# Fitting an antibody Fv to a charged surface of acetolactate synthase

This site on acetolactate synthase from Thalassospira posed a problem of mixed chemistry. Acidic side chains, an arginine, a tyrosine and exposed backbone were spread over loops, strands and the end of a helix. A binder covering such a surface has to replace the hydrogen bonds those groups make with water while accommodating charges of both signs.

All structures and outcomes here were predicted by computer, and none was measured.

Target sequence: MTDHAFAASTQDAHTPKSVYCFSVHAAAEPDVMPRVLELFAKRNLVPASWHSIVADGLRGYEELQIDIQVQQLETKVAEHIARCLRQIIHVNTVLTSEKGYSNSALSA

Starting Fv: VH: EVQLVQSGAEVKKPGSSVKVSCKASGYTFNKYRLSWVRQAPGQGLEWMGEIVIADGKAYYAQKFQGRVTITADESTSTAYMELSSLRSEDTAVYYCARPMYKLPTFAYWGQGTLVTVSS VL: NFMLTQPHSVSESPGKTVTISCTRSSGDTGIKFVQWYQQRPGSAPTTVIYRNDKRMSGVPDRFSGSIDSSSNSASLTISGLKTEDEADYYCQSVDFPGANWVFGGGTKLTVL

Folding the sequences together gives this model.
């Protein structure tokens, strides 16, 4: 807990954070999951959940599917992470979604 | 040994249709999909579409949507590509190609079928 | 959809190394999941590289594939060049999630 008496208190109240889901579709190559994990580790993030499966993807093509949830992310940070994930050599598609928490925090 | 054997060359008039066959052997036909790829004289390869044999569903490149129909007959292990409303720019060699199992990578190609569209 | 751009032709002497590039048009998705096909005159194409860097069975190890994310490109590299390597080479990728197959325009390799 930090004392914010001299800082504008409205700054944190206007930056909502949510649980973000990352759906990673990749070639089933052994180096994919370590590279994805490193991307979160670099940012001092521990995925709240991680589920991976090798399954049939779109139109029956085999792929590695990784579903990742990370808590307490701003939308801007989640979007940046998604862009970095898409640059991984064997990652084909990254979809993001927001589970959302209450947004009762003052946005003005 | 996997083989894809295509029907012979055809000469067609503009406005007509052509149906090219591709007979597969040496593997379990409905375990794989088949694609059609064409190559105009002196030009590159162009994907036209594919069929998932097991469920009979075909998918087409946007350029050919509405003019191409891809079908298959499991009893004869034969796939078909029909292109309608032919134009002179449809003159090309038409290939059938089979991907690797569950991978979007062609492993085997037919010998090609020349279709010439001229008046 | 996206486009894949290849040089129209490349040439090199026997025994040397040649690199054929394949550049994806701009967009949020980088180049990936690249295949390379070889087509000799009068013949159907054959696959040499799949999944960016895997060689098809029977392809000599002097053929290699790679991705360069910074230039949004893939490369086919042929070392120890031989006269039988003269062919047209096509890169190909898939536009996920649409799953459309996209070919490059092709590169004519001449071995002088």
């Amino acid at each position: 807990m930090t004392d914010h008496a001299f800082a504008a208190s409205t700054q944190d109240a206007h930056t909502p954070k949510s649980v973000y889901c990352f759906s990673v579709h990749a070639a089933a190559e052994p180096d994919v999951m370590p590279r994805v994990l490193e991307l979160f580790a670099k940012r001092n993030l521990v995925p709240a959940s991680w589920h991976s499966i090798v399954a049939d993807g779109l139109r029956g093509y085999e792929e590695l599917q990784i579903d990742i949830q990370v808590q307490q992310l701003e939308t801007k940070v989640a979007e940046h992470i998604a862009r970095c994930l898409r640059q991984i050599i064997h990652v084909n598609t990254v979809l993001t979604s927001e589970k959302g928490y209450s947004n009762s925090a003052l946005s003005a | 040994e996997v083989q894809l054997v295509q029907s012979g060359a055809e000469v067609k008039k503009p406005g007509s249709s052509v149906k090219v066959s591709c007979k597969a052997s040496g593997y379990t036909f409905n375990k794989y999909r088949l694609s059609w790829v064409r190559q105009a004289p002196g030009q590159g390869l162009e994907w036209m579409g594919e069929i998932v044999i097991a469920d009979g569903k075909a998918y087409y490149a946007q350029k050919f949507q509405g003019r191409v129909t891809i079908t298959a007959d499991e009893s004869t292990s034969t796939a078909y590509m029909e292109l309608s409303s032919l134009r002179s720019e449809d003159t090309a060699v038409y290939y059938c190609a089979r991907p690797m199992y569950k991978l979007p990578t062609f492993a085997y190609w037919g010998q090609g079928t020349l279709v010439t569209v001229s008046s | 959809n996206f486009m894949l751009t290849q040089p129209h032709s490349v040439s090199e002497s026997p025994g040397k190394t040649v690199t054929i590039s394949c550049t994806r048009s701009s967009g949020d998705t980088g180049i990936k999941f690249v295949q390379w096909y070889q087509q000799r005159p009068g013949s159907a194409p054959t696959t040499v590289i799949y999944r960016n860097d895997k060689r098809m069975s029977g392809v000599p190890d002097r053929f290699s594939g790679s991705i360069d994310s910074s230039s949004n490109s893939a490369s086919l590299t042929i070392s120890g060049l031989k006269t039988e390597d003269e062919a047209d080479y096509y890169c190909q990728s898939v536009d996920f999630p649409g799953a459309n197959w996209v070919f490059g325009g092709g590169t004519k390799l001449t071995v002088l």

Numbering is sequential along each chain and follows no antibody scheme. Each candidate was built from, and compared with, the working design, meaning the best one up to that point.

## 1. Light-chain W101F

Light-chain Trp101, in CDR-L3, rested against target Tyr61. Changing it to phenylalanine left the predicted stability of the complex about the same, and the starting Fv remained the working design. The smaller ring still reached Tyr61, so the indole was probably dispensable. New contacts elsewhere, from light-chain Asn52 to target Ile89 and light-chain Ser69 to the target Gln87 backbone, brought no clear benefit.

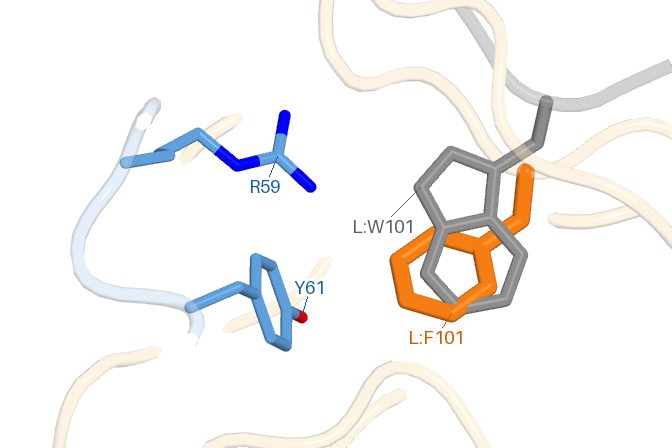
Light-chain W101F is shown near target Arg59 and Tyr61, with the old side chain gray, the new one orange and target residues blue. These views use one predicted model apiece and draw its polar contacts as dashes; the description keeps to bonds found in a majority of the models.

## 2. Light-chain F96K

Lysine replaced the CDR-L3 phenylalanine that lay against target Asn92. The substitution was predicted to destabilize the complex and was dropped. No reliable pose emerged, so the cause was uncertain, but a flexible, charged side chain may have been a poor replacement for a flat packing surface.

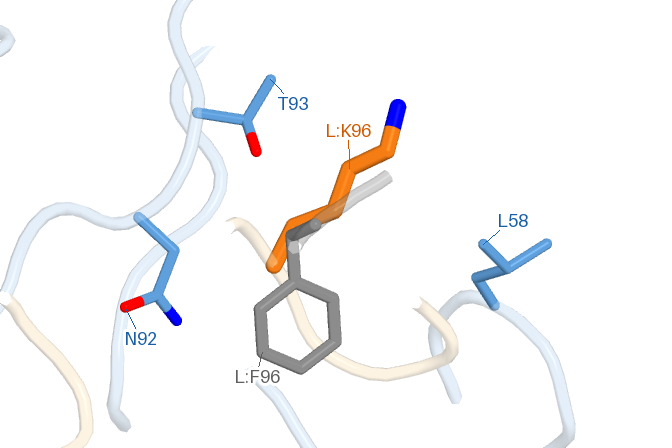
Light-chain F96K is laid onto the earlier design's pose, beside target Leu58, Asn92 and Thr93.

## 3. Heavy-chain K102T

In CDR-H3, Lys102 packed against target Asp56 and formed a salt bridge with it, while its backbone hydrogen-bonded to that of target Glu62. With threonine there, the prediction was a strongly destabilized complex, so lysine stayed. The candidate could not be placed with confidence. Threonine is short and neutral, which made loss of the salt bridge a likely cause.

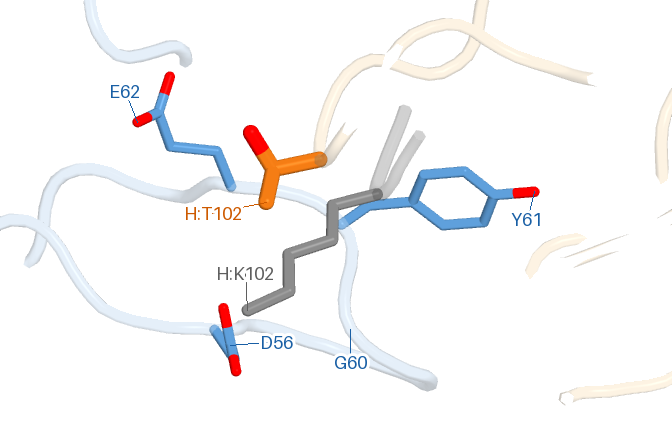
Heavy-chain K102T appears with target Asp56, Gly60, Tyr61 and Glu62.

## 4. Heavy-chain R33N

Arg33 of CDR-H1 touched target Tyr61 and hydrogen-bonded to the backbone of target Arg59, with the two arginine charges close together. Asparagine was predicted to stabilize the complex greatly, and R33N entered the working design.

Heavy-chain Asn33 kept the backbone bond and now hydrogen-bonded to Tyr61. Nearby, heavy-chain Glu50 and Pro99 settled against target Tyr61 and heavy-chain Val52 against target Arg59, although light-chain Ala99 lost its packing with that arginine. The neutral amide probably relieved charge repulsion while preserving the useful polar contact.

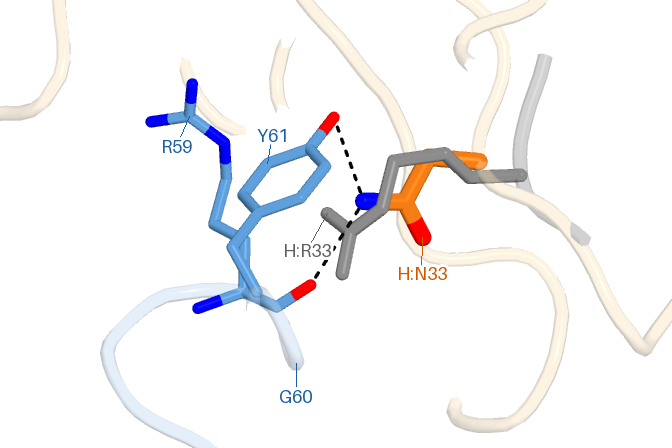
Heavy-chain R33N is drawn beside target Arg59, Gly60 and Tyr61.

## 5. Light-chain K32Q

Lys32 in CDR-L1 hydrogen-bonded to the backbone of target Arg86 and Val91 and also leaned on the valine. Glutamine made no appreciable difference to predicted stability and was not adopted. It retained the Val91 bond and packed against target Asn92, suggesting that a neutral donor could serve here too.

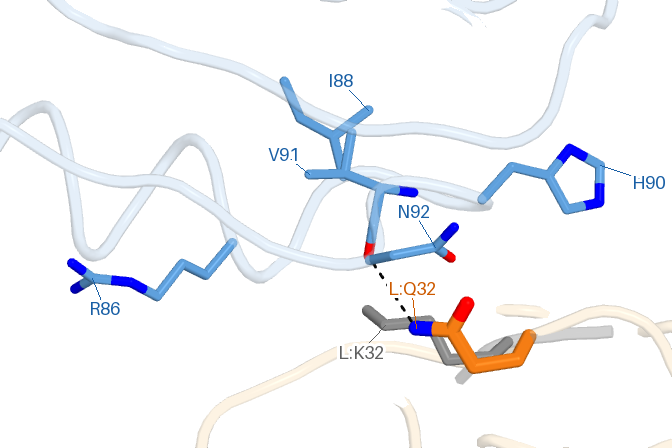
Light-chain K32Q is shown with target Arg86, Ile88, His90, Val91 and Asn92.

## 6. Light-chain D28N

This candidate put asparagine in place of CDR-L1 Asp28, whose backbone hydrogen-bonded to target Gln87. Modelled stability held level, and aspartate was retained. The same bond persisted with asparagine, as expected of a contact that did not use the side chain.

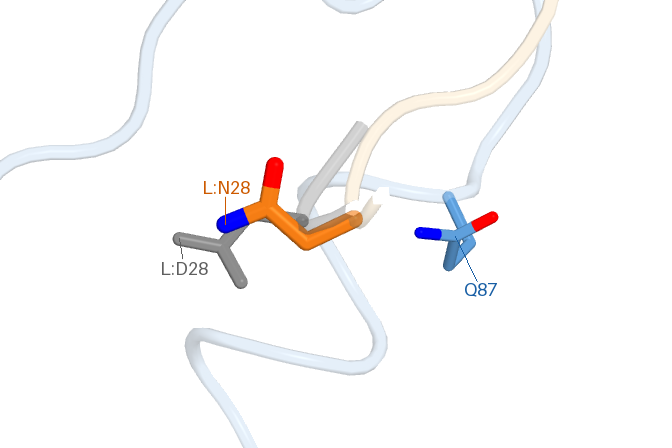
Light-chain D28N appears next to target Gln87.

## 7. Heavy-chain K102Y and light-chain F96I

Tyrosine replaced heavy-chain Lys102, the partner of target Asp56 and the Glu62 backbone, while isoleucine replaced light-chain Phe96 against target Asn92. Together they were predicted to destabilize the complex severely, and both were discarded. Neither new residue had a dependable position. Losing the salt bridge would fit the K102T result, but the damage could not be assigned to either substitution alone.

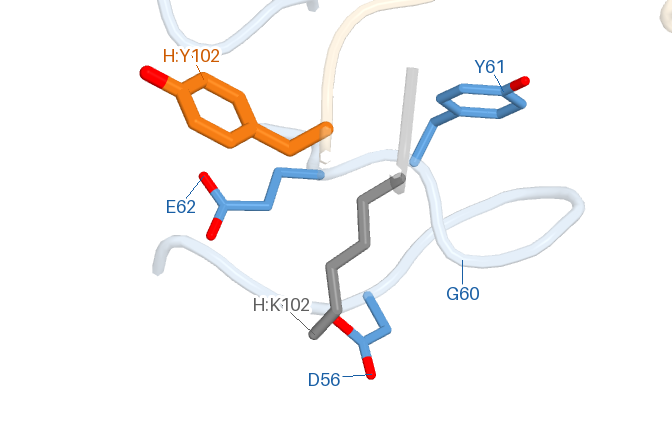
Heavy-chain K102Y is drawn among target Asp56, Gly60, Tyr61 and Glu62.

## 8. Light-chain R51F and F96T

Arg51 of CDR-L2, salt-bridged to target Glu29, became phenylalanine, and light-chain Phe96, against target Asn92, became threonine. A large destabilization was predicted, so the working design stood.

Light-chain Phe51 packed against Glu29 and made a backbone hydrogen bond to target His90, but could not pair with the charge. Light-chain Thr96 only grazed target Asn92 and Thr93. Some packing appeared elsewhere, while light-chain Asp28 lost its bond to target Gln87. The missing salt bridge, the missing ring at position 96, or both could have been responsible.

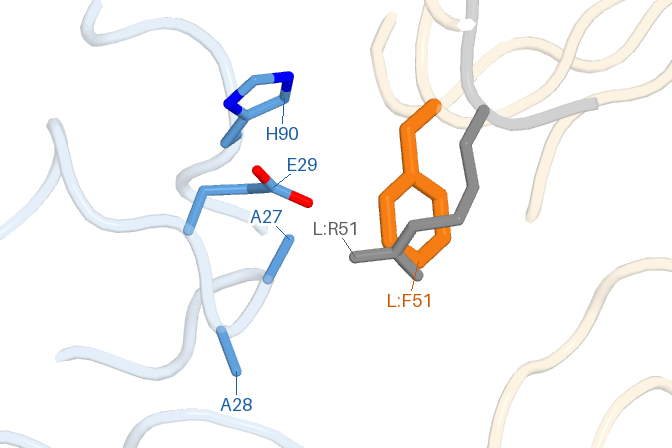
Light-chain R51F is shown near target Ala27, Ala28, Glu29 and His90.

## 9. Light-chain A99L and W101F

Both substitutions fell in CDR-L3. Ala99 touched target Leu58 and bonded through its backbone to target Arg59, while light-chain Trp101 by now only brushed target Arg59 and Tyr61. The pair was predicted to stabilize the complex, and both were carried forward.

The new residues kept the same partners, and light-chain Phe33 lost its packing against target His90, so the contacts offered no clear explanation. Leucine may have covered target Leu58 more fully. However, W101F had been tested alone only in an earlier background, so the gain belonged to the pair.

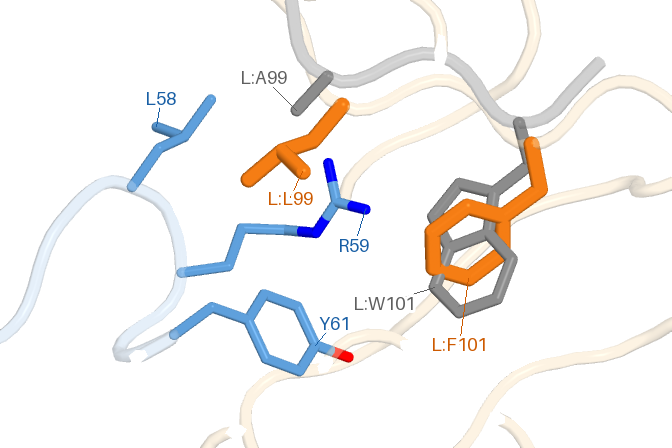
Light-chain A99L and W101F appear with target Leu58, Arg59 and Tyr61.

## 10. Light-chain P97Q

Pro97 of CDR-L3 sat against target Thr93. Glutamine was predicted neither to stabilize nor to destabilize the complex, and was not kept. It scarcely reached Thr93, but new packing of heavy-chain Asn33 with target Tyr61 and of light-chain Leu99 with target Arg59 may have compensated.

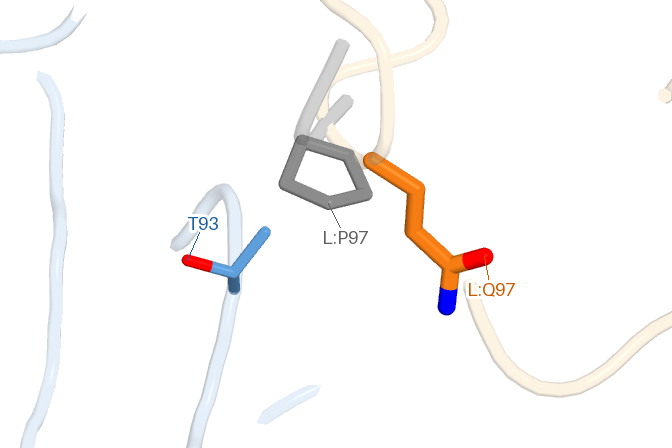
Light-chain P97Q is drawn beside target Thr93.

## 11. Heavy-chain E50F and light-chain P97F

Glu50 of CDR-H2 formed a salt bridge with target Arg59 and both hydrogen-bonded to and packed against target Tyr61. Light-chain Pro97 contacted target Thr93. Turning both into phenylalanine sharply destabilized the modelled complex, and the candidate was set aside. Its pose was unresolved. Removing the glutamate's polar interactions was a plausible cause, though a bulky ring in CDR-L3 could also have contributed.

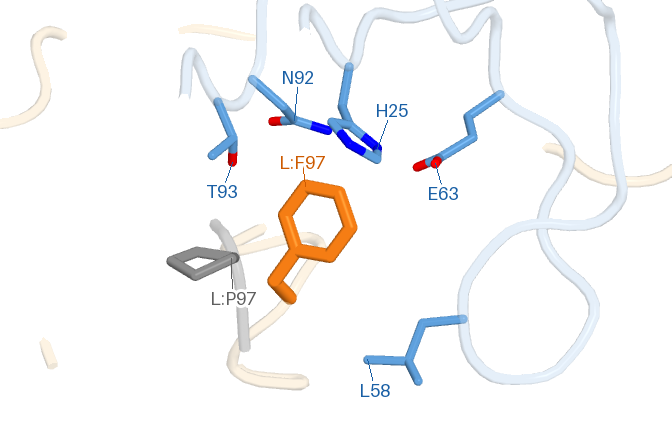
Light-chain P97F is shown among target His25, Leu58, Glu63, Asn92 and Thr93.

## 12. Heavy-chain Y59D

Aspartate replaced CDR-H2 Tyr59, which lay along target Arg59. The complex was predicted to be about as stable as before, so tyrosine remained. Aspartate kept the packing and added a salt bridge to that arginine, which light-chain Leu99 now packed against as well. The cost of stripping water from the carboxylate may have cancelled the attraction.

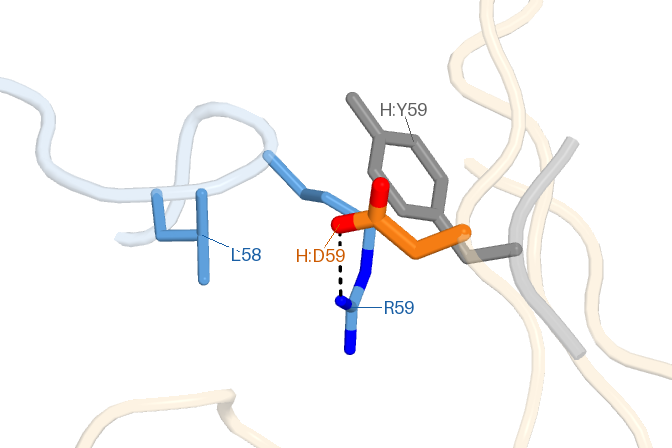
Heavy-chain Y59D appears beside target Leu58 and Arg59.

## 13. Heavy-chain Y59W and light-chain D28N

Here heavy-chain Tyr59, against target Arg59, became tryptophan, and light-chain Asp28, now in marginal contact with target Gln87, became asparagine. Predicted stability hardly moved, and neither was retained. Tryptophan spanned target Leu58 and Arg59, while asparagine just skimmed target Arg86. The wider aromatic contact apparently added little in this combination.

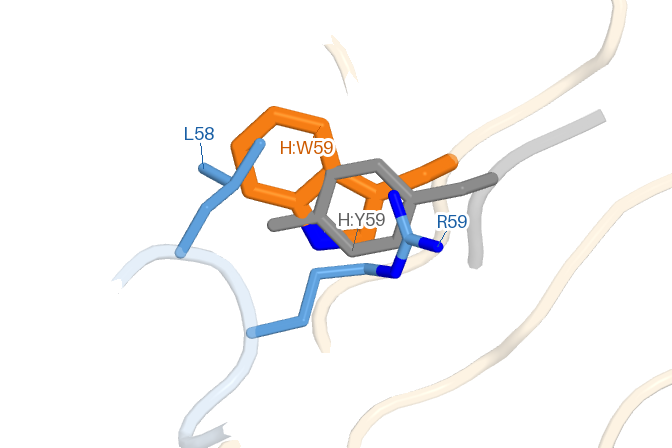
Heavy-chain Y59W is drawn with target Leu58 and Arg59.

## 14. Heavy-chain P99V

Pro99 in CDR-H3 pressed against target Tyr61. Valine had no clear predicted effect on the complex and was passed over. It made the same contact, probably because it is similarly compact. Heavy-chain Asn33 also gained packing with target Tyr61, and light-chain Leu99 with target Arg59.

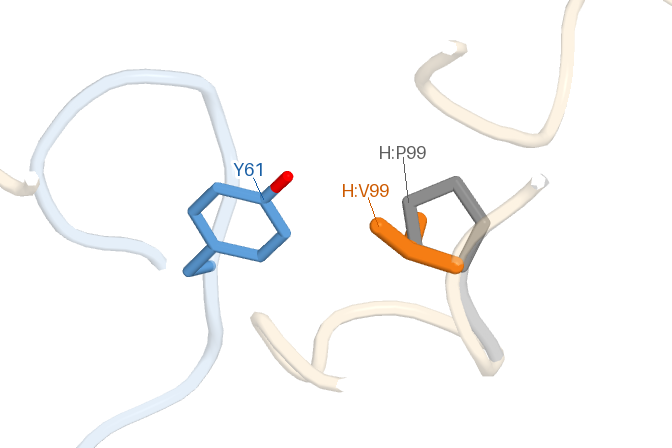
Heavy-chain P99V is shown next to target Tyr61.

## 15. Light-chain G98K

Gly98 of CDR-L3 used its backbone to hydrogen-bond to target Arg59. With lysine in its place, computed stability was essentially unchanged, and glycine stayed. The bond survived and the long side chain found no new partner, suggesting that it remained in solvent.

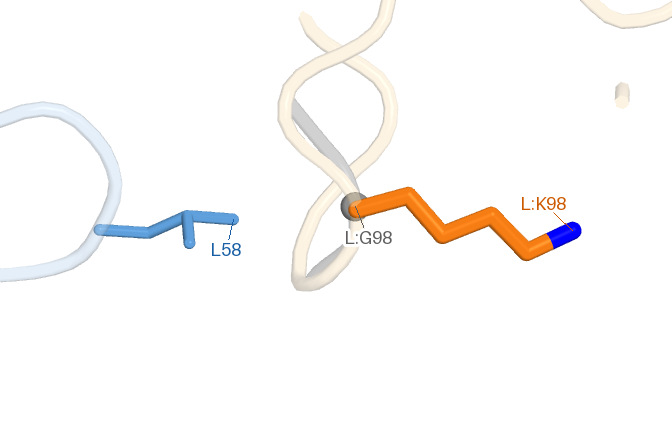
Light-chain G98K appears near target Leu58.

## 16. Light-chain G98A

The same glycine, backbone-bonded to target Arg59, was next changed to alanine. This candidate matched the working design in predicted stability and did not replace it. The bond again persisted, so the position seemed to contribute mainly through its backbone.

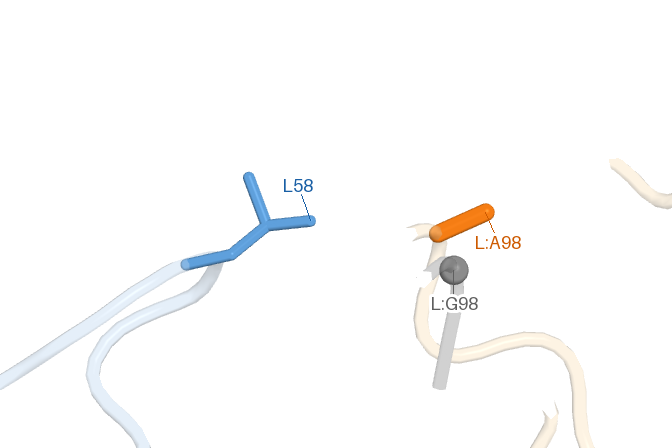
Light-chain G98A is drawn near target Leu58.

## 17. Light-chain F33D

Phe33 in CDR-L1 made only glancing contact with target Ala27 and Asn92 at this stage. Aspartate was predicted to stabilize the complex and joined the working design. It had no persistent contact with the target, so direct interactions did not explain the gain. One possibility was that a polar group suited this spot better than a poorly buried ring.

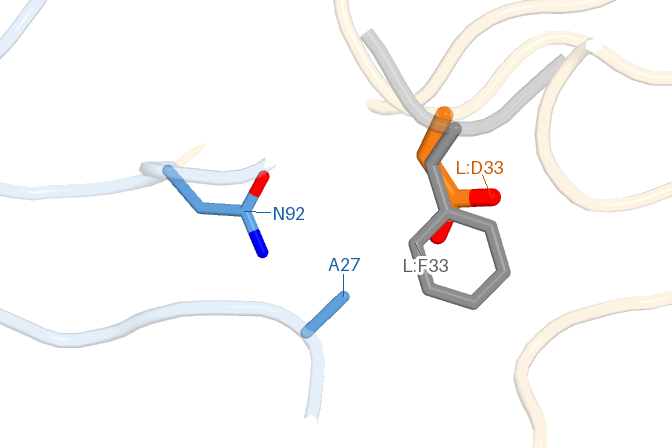
Light-chain F33D is shown with target Ala27 and Asn92.

## 18. Heavy-chain P99T

Threonine replaced heavy-chain Pro99, still against target Tyr61. The predictions showed no real change in stability, and proline was kept. Like valine, threonine preserved the Tyr61 contact, consistent with a position that accepted small side chains. Among other shifts, light-chain Asp33 gained a hydrogen bond to target His90 and light-chain Gly98 lost its bond to target Arg59.

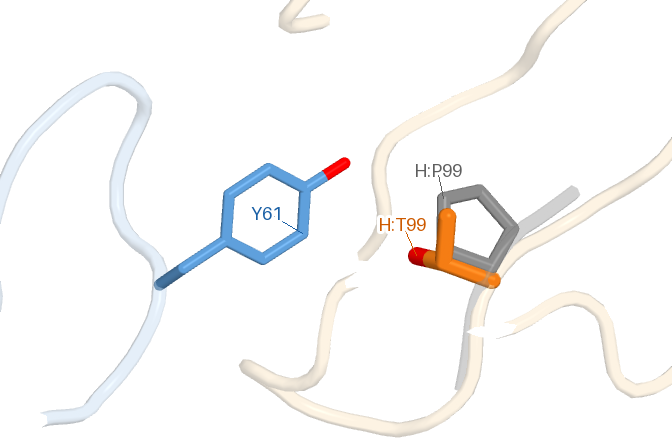
Heavy-chain P99T appears beside target Tyr61.

## The best design and what the predictions favored

Candidate 17 was the best overall, carrying heavy-chain R33N and light-chain F33D, A99L and W101F. Its interface was modelled with confidence, and its complex was predicted to be far more stable than the starting one.

Final Fv: VH: EVQLVQSGAEVKKPGSSVKVSCKASGYTFNKYNLSWVRQAPGQGLEWMGEIVIADGKAYYAQKFQGRVTITADESTSTAYMELSSLRSEDTAVYYCARPMYKLPTFAYWGQGTLVTVSS VL: NFMLTQPHSVSESPGKTVTISCTRSSGDTGIKDVQWYQQRPGSAPTTVIYRNDKRMSGVPDRFSGSIDSSSNSASLTISGLKTEDEADYYCQSVDFPGLNFVFGGGTKLTVL

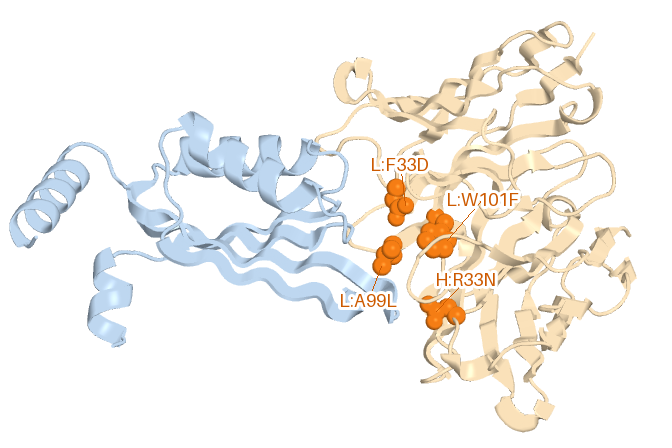
The whole final complex is shown with the target pale blue, the binder pale orange and the side chains that differ from the start as orange spheres.

The predictions favored a binder built around target Arg59 and Tyr61. A neutral hydrogen-bonding side chain at heavy-chain 33 and an acid at heavy-chain 50 supplied the polar contacts, with packing from heavy-chain Val52, Pro104 and a compact residue at heavy-chain 99. The target's acids were met by long, basic side chains: heavy-chain Lys102 for Asp56, and light-chain Arg51 and Lys54 for Glu29. The case for heavy-chain Glu50 and light-chain Arg51 rested on contacts and paired substitutions, and Val52, Pro104 and Lys54 were never varied.

On the light chain, the preferred pattern was an aromatic ring at 96 against target Asn92, a hydrogen-bond donor at 32 for the target backbone, leucine at 99 together with phenylalanine at 101, and aspartate over phenylalanine at 33. Heavy-chain 59 and light-chain 28 and 98 tolerated the substitutions tried without rewarding them.

The predictions argued against placing a positive charge at heavy-chain 33 beside target Arg59, putting lysine at light-chain 96, or trading established salt bridges for uncharged side chains.